# Mutating a minibinder against a clostridial acetyltransferase

The target, [ribosomal protein bS18]-alanine N-acetyltransferase from Clostridium: MDSLYTELMNTKTTKCVQEISSLSFPIPWSLESIEKELTNKFARYVTLKNNDKVIGFGGMWVIFEEAHITNIALHPEYREMGYSHIILDSLESICKKEGVTAMTLEVRASNIAAQKLYEHHGFKVEGIRKGYYEDNKEDGLIMWKRDI

The starting binder, 79 residues with two helices: MSEAELEEIRRKILDILFPEIQKYVALYDEVDEKEKAARAAGDYELAEELRQIKEEIKRAALPLVDEYKKLQFKTKSAQ

In silico complex, binder last:
């Protein structure tokens, strides 16, 4: 039986988070950078676990009662199963508990699947950062979820 | 220059920006406590003035927050 749950990232899970990051991004965060997020007062990072195995993570910075999602990533073997919804729900739950009133993120203009995920959760496109992504100079859409 | 050296420079910049952002957040929180107290006391004119000051603090800090985000995200381009 699958036992899916989230918990805050901690010293015991940072290596697993780095591993998923290295499988998900062309230039992953170093372990050192991930561990610095543990002491970053703005940071809220969660891990998604299946039977105690870390299979994904997501994080945000809470500044001035607004949350800036930094990334959401799943281990390749667990993608396309709706698990990103669980991570996003966990981050939103933290926001509501802490009195955060808005959430924001940037997403590739070409990443329609991620855009639909965020739209399902009440995010809306409010702006564009031209040429935001370094690898192909793709525009980044700025999405906001307000009045949460 | 190597990618590792570039990342070290970016990290040093983040170490400069982070404490400055923390100062703005601390001031925001102080004003927020005063706003809540004014509303609880029924002093709605003062509470609204304090709310406006909170917005001024956010506006002053925004360039630092934007730069901090850009430096943190530069090497994490999402798929």
């Amino acid at each position: 039986m699958d036992s899916l749950y989230t918990e805050l990232m901690n010293t015991k899970t940072t290596k697993c988070v780095q591993e998923i990051s290295s499988l998900s991004f062309p230039i992953p965060w170093s372990l050192e950078s991930i561990e610095k997020e543990l002491t970053n007062k703005f940071a809220r990072y969660v891990t998604l676990k299946n039977n105690d195995k870390v299979i994904g993570f997501g994080g945000m910075w809470v500044i001035f009662e607004e949350a800036h999602i930094t990334n959401i990533a799943l281990h390749p073997e667990y993608r396309e199963m709706g698990y990103s919804h669980i991570i996003l729900d966990s981050l939103e739950s933290i926001c509501k508990k802490e009195g955060v009133t808005a959430m924001t993120l940037e997403v590739r203009a070409s990443n329609i699947a991620a855009q639909k995920l965020y739209e399902h959760h009440g995010f809306k496109v409010e702006g564009i950062r031209k040429g935001y992504y370094e690898d192909n100079k793709e525009d980044g859409l700025i999405m906001w979820k307000r009045d949460i | 220059m190597s990618e590792a050296e570039l990342e070290e420079i970016r990290r040093k910049i983040l170490d400069i920006l982070f404490p400055e952002i923390q100062k703005y957040v601390a001031l925001y929180d102080e004003v927020d406590e005063k706003e809540k107290a004014a509303r609880a006391a029924g002093d709605y004119e003062l509470a609204e003035e304090l709310r406006q000051i909170k917005e001024e603090i956010k506006r002053a800090a925004l360039p630092l927050v934007d730069e901090y985000k850009k430096l943190q995200f530069k090497t994490k381009s999402a798929q």

The target site combines hydrophobic residues (W29, F42, W61, I63, F64) with acidic ones (E65, E66, E106, E134). Nothing here is measured: all structures and outcomes come from computational prediction.

Each design is made from the parent, the best sequence so far. Residues belong to the binder unless marked as the target's.

## 1. S77G

Q: S77, in the C-terminal tail, grazes target F25, P26, R108 and Y133. What is the predicted effect of S77G on binding?

A: Neutral, so the parent stays. Glycine brushes target P26, I27 and R108, apparently exchanging one marginal contact for another.

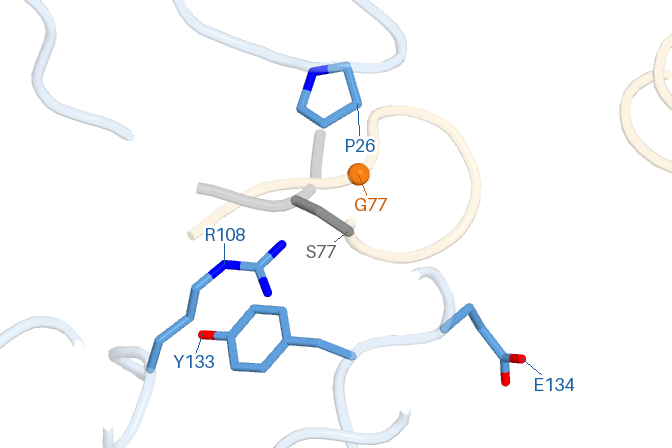
S77G, with the old side chain gray, the new residue orange, and target P26, R108, Y133 and E134 blue. In every panel, a dashed line is a polar contact in that particular model; the discussion ignores those that don't recur across predictions.

## 2. K74G

Q: K74, late in helix 2, lies against target E134 in a salt bridge. Is K74G predicted to bind worse than the parent?

A: No, better, and K74G is kept. Glycine only skims target Y132, Y133 and E134, but F18 now meets target W61, L62 target F64, and T75 target E134. Removing the long side chain may let the helices settle, outweighing the lost salt bridge and Y28's lost contact with target E65.

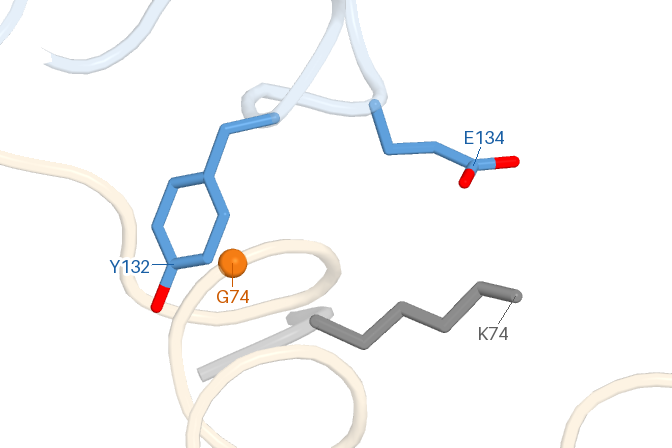
K74G beside target Y132 and E134.

## 3. V25A

Q: V25, in helix 1, rests on target F42, I63 and F64. Is modelled binding up, down or flat after V25A?

A: Up, and the parent becomes V25A/K74G. Alanine still touches target F42 and I63, while target E65 regains its hydrogen bond from Y28 and forms a salt bridge with K54. A smaller side chain probably fits this hydrophobic patch more easily.

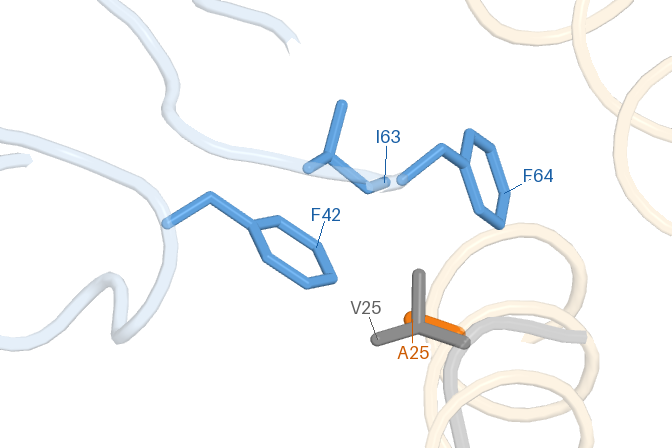
V25A with target F42, I63 and F64.

## 4. L6K

Q: L6, early in helix 1, makes no consistent contact with the target. How does L6K compare with the parent in predicted affinity?

A: It matches closely and is not kept. Lysine also stays clear of the target, which likely explains the tolerance.

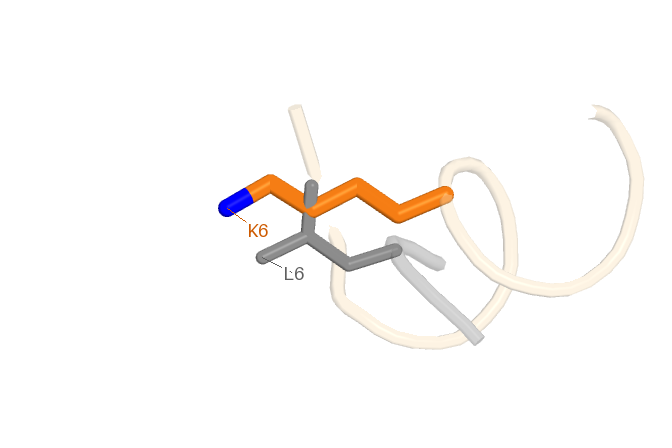
L6K, with no target residue near enough to draw.

## 5. I21Y

Q: I21, in helix 1, leans on target F42. What effect is I21Y expected to have on binding?

A: Strongly negative, so I21 stays. Tyrosine reaches target F42 and F64, but the binder repositions. Despite new helix 2 contacts, F18 loses target W61, Q22 target F42, and A25 target I63. The ring seems too bulky for helix 1 to sit as before.

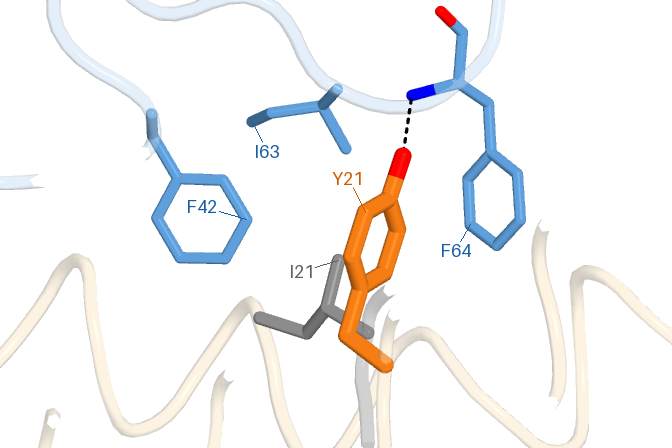
I21Y near target F42, I63 and F64, with the old binder overlaid on the new pose.

## 6. K70M

Q: K70, in helix 2, lies against target Y132. Is K70M computed to bind worse than the parent?

A: No, they are comparable, and the parent stands. Methionine keeps that contact, suggesting that the aromatic ring accepts a long side chain with or without charge.

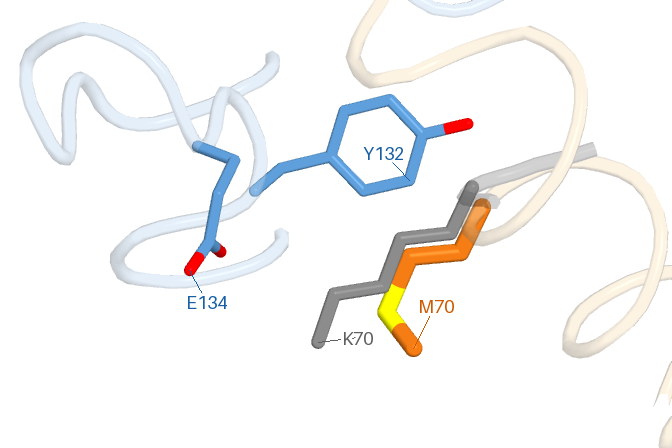
K70M beside target Y132 and E134.

## 7. T75F

Q: T75, near the end of helix 2, touches target E134. Up, down or flat: predicted binding after T75F?

A: Flat, so T75 remains. The ring meets target I27 and D135 instead, seemingly an even trade.

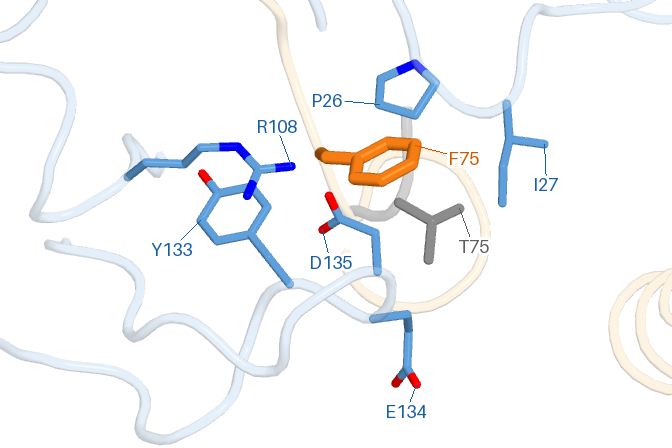
T75F among target I27, E134 and D135.

## 8. A25M/Y28V

Q: In helix 1, A25 contacts target F42 and I63, while Y28 covers target F64 and E65 and hydrogen-bonds to the latter. How does the modelled affinity of A25M/Y28V compare with the parent's?

A: It falls far short and is dropped. Methionine adds target F64 to its contacts, but valine retains only that ring. K54's salt bridge to target E65 and F18's contact with target W61 also disappear. Crowding at 25, the missing tyrosine, or both could be responsible.

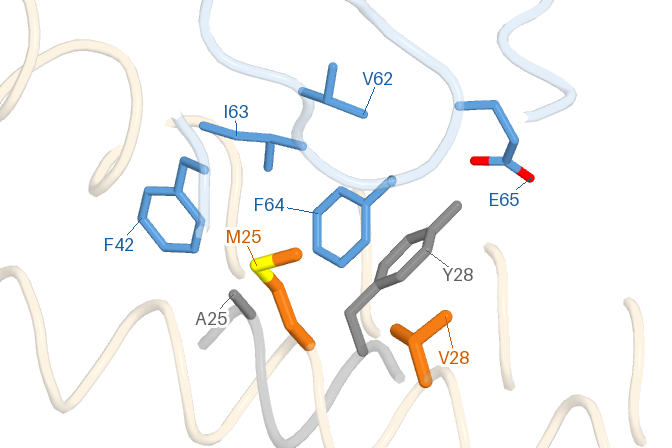
A25M/Y28V with target F42, I63, F64 and E65.

## 9. D66R

Q: D66, in helix 2, forms a salt bridge with target R129 but sits near the like-charged target E106. What is D66R's predicted effect on binding?

A: Neutral, and D66 stays. Arginine lies against target R129, now positive beside positive. Relief from the acidic neighbor may offset the lost salt bridge.

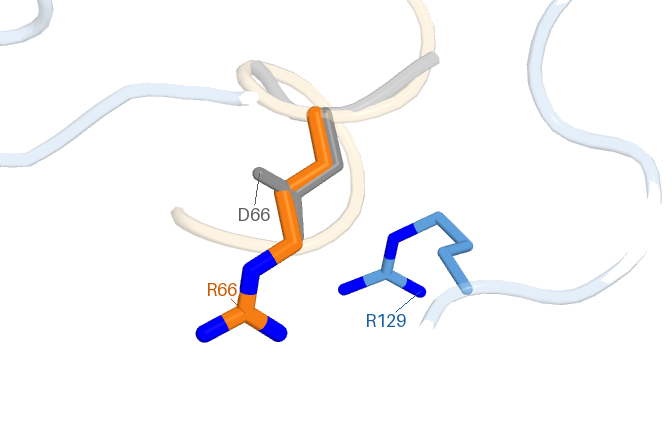
D66R beside target R129.

## 10. A61G/Q72E

Q: In helix 2, A61 rests on target F64, and Q72 just brushes target S33. Is A61G/Q72E expected to bind worse than the parent?

A: No, better, and both mutations join V25A/K74G. Glycine has little contact with target F64, while glutamate hydrogen-bonds to target W29 and S33. A carboxylate suits those indole and hydroxyl donors, but neither mutation is tested alone, so the credit cannot be divided.

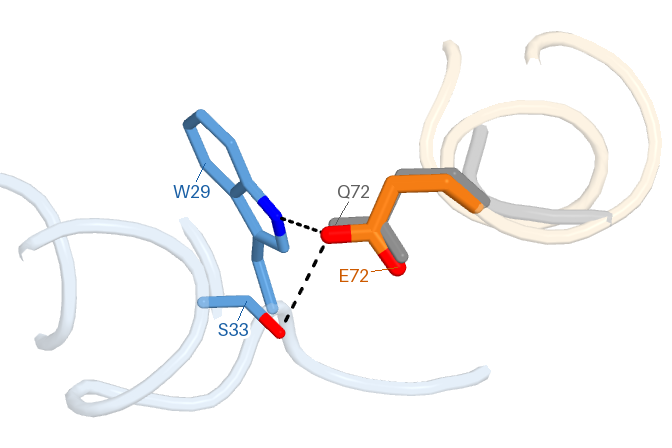
Q72E with target W29 and S33.

## 11. S77G/A78P

Q: In the tail, S77 touches target Y133, and A78 has a backbone hydrogen bond with target N111. Does S77G/A78P send computed binding up, down or leave it flat?

A: Flat, and neither is kept. Both contacts give way to glancing ones, including target F25 for glycine and target N71 and I72 for proline. The tail's exact placement may matter little.

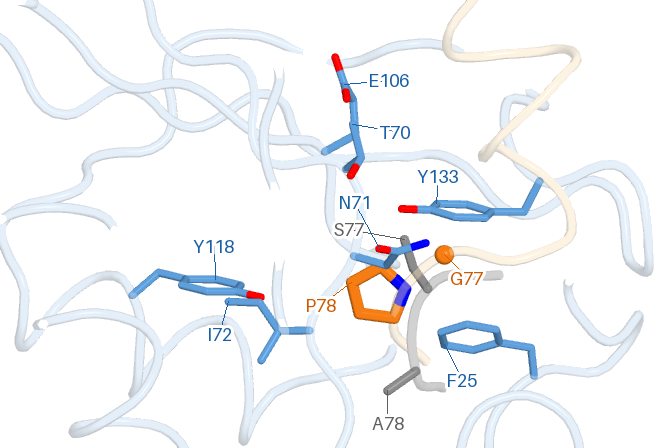
S77G/A78P near target F25, T70, N71, I72 and Y133.

## 12. L62I

Q: L62, in helix 2, sits against target F64. How does L62I compare with the parent in expected affinity?

A: They are about level, so L62 stays. Isoleucine touches the same ring, and either hydrophobic shape appears to serve.

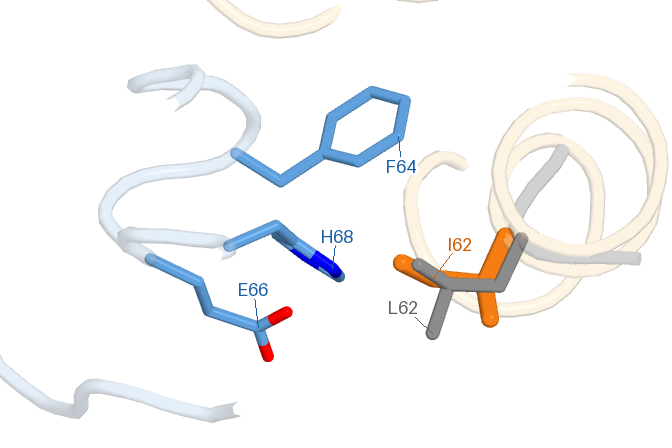
L62I with target F64, E66 and H68.

## 13. R10A

Q: R10, in helix 1, has no lasting partner on the target. What is the modelled effect of R10A on binding?

A: Neutral, leaving the parent unchanged. Alanine finds no partner either, as fits a position outside the interface.

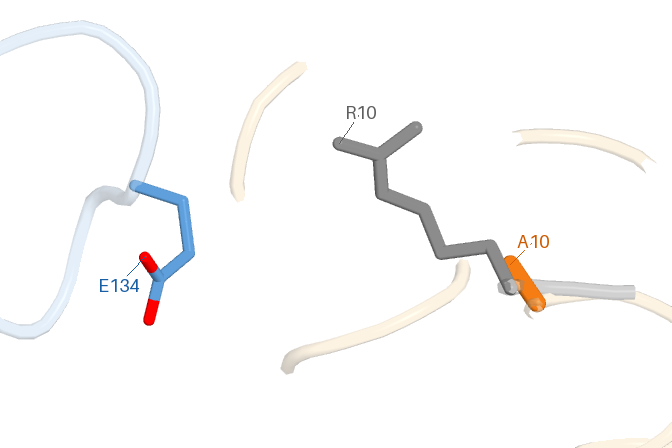
R10A with target E134.

## 14. F73M/S77F

Q: F73, in helix 2, nestles against target W29, W61 and T70, and the tail's S77 touches target Y133. Is F73M/S77F predicted to bind worse than the parent?

A: No, they are comparable, and the pair is not kept. The binder moves, and methionine contacts target E134 and K137. The new F77 meets target W61, H68 and T70, so one ring may be standing in for another.

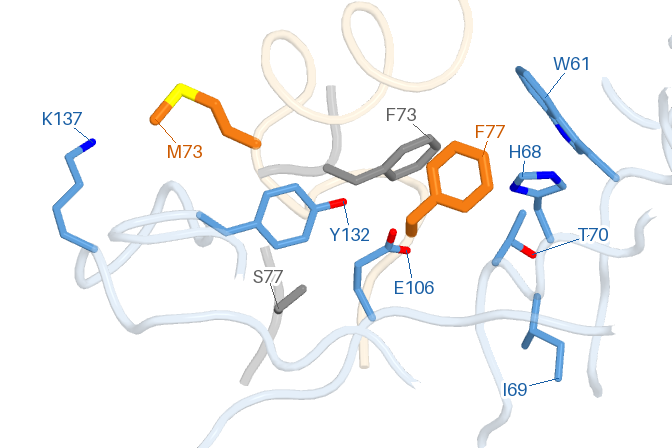
F73M/S77F near target W61, H68, T70 and K137, with the old binder overlaid on the new pose.

## 15. T75G

Q: In this parent, T75 of helix 2 contacts target I27 and E134. Up, down or flat: modelled binding after T75G?

A: Flat, and the parent stays. Glycine only grazes both, while Q79 gains a backbone hydrogen bond with target Y133. With T75F also neutral, size seems unimportant here.

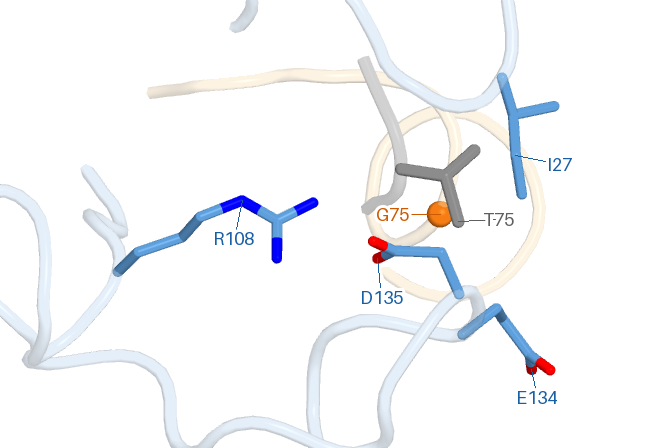
T75G with target I27, R108, E134 and D135.

## 16. F18H/Q79Y

Q: F18, in helix 1, lies on target N40, F42 and W61, and the terminal Q79 has a backbone hydrogen bond with target N111. How does F18H/Q79Y compare with the parent in predicted affinity?

A: It is a close match and is not kept. Histidine hydrogen-bonds to target N40 and retains both aromatic contacts, perhaps because it too is a flat ring. Tyrosine reaches target I72, S84, L117 and Y118, though the pair brings no net gain.

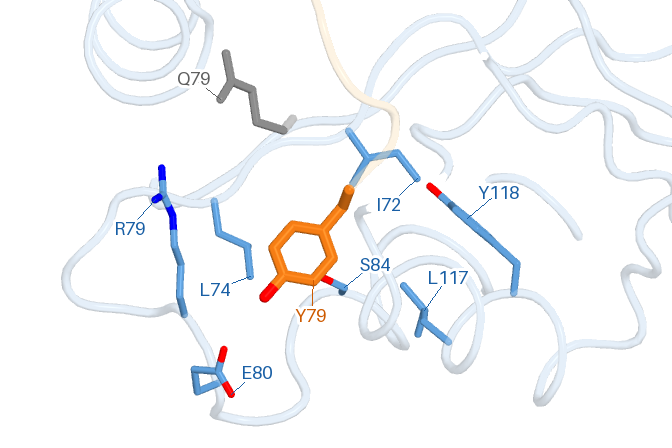
Q79Y near target I72, S84, L117 and Y118, with the old binder overlaid on the new pose.

## The best design and what the target favors

The best is design 10, V25A/A61G/Q72E/K74G, predicted to bind far better than the start through a confidently modelled interface.

Its sequence: MSEAELEEIRRKILDILFPEIQKYAALYDEVDEKEKAARAAGDYELAEELRQIKEEIKRAGLPLVDEYKKLEFGTKSAQ

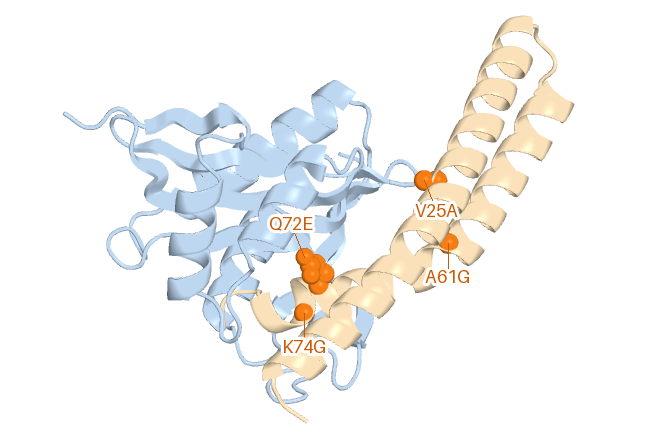
The final complex, target pale blue and binder pale orange, with side chains that differ from the start as orange spheres.

The predictions favor a closely fitted hydrophobic face over target F42, W61, I63 and F64. It has a ring at 18, isoleucine rather than tyrosine at 21, a small alanine at 25, and leucine or isoleucine at 62. At its edge, Y28 and K54 engage target E65, and K58 pairs with target E66.

Further along helix 2, K69 pairs with target E106, and the aromatic Y68 and F73 cover target W61. The models favor glutamate at 72, facing target W29 and S33, together with glycine at 61. They also prefer glycine to lysine at 74, even at the cost of a salt bridge. Positions 6, 10, 66, 70, 75 and the tail tolerate the mutations tried.

Above all, the predictions argue against added bulk in the middle of helix 1, whether tyrosine at 21 or methionine at 25 combined with the loss of Y28.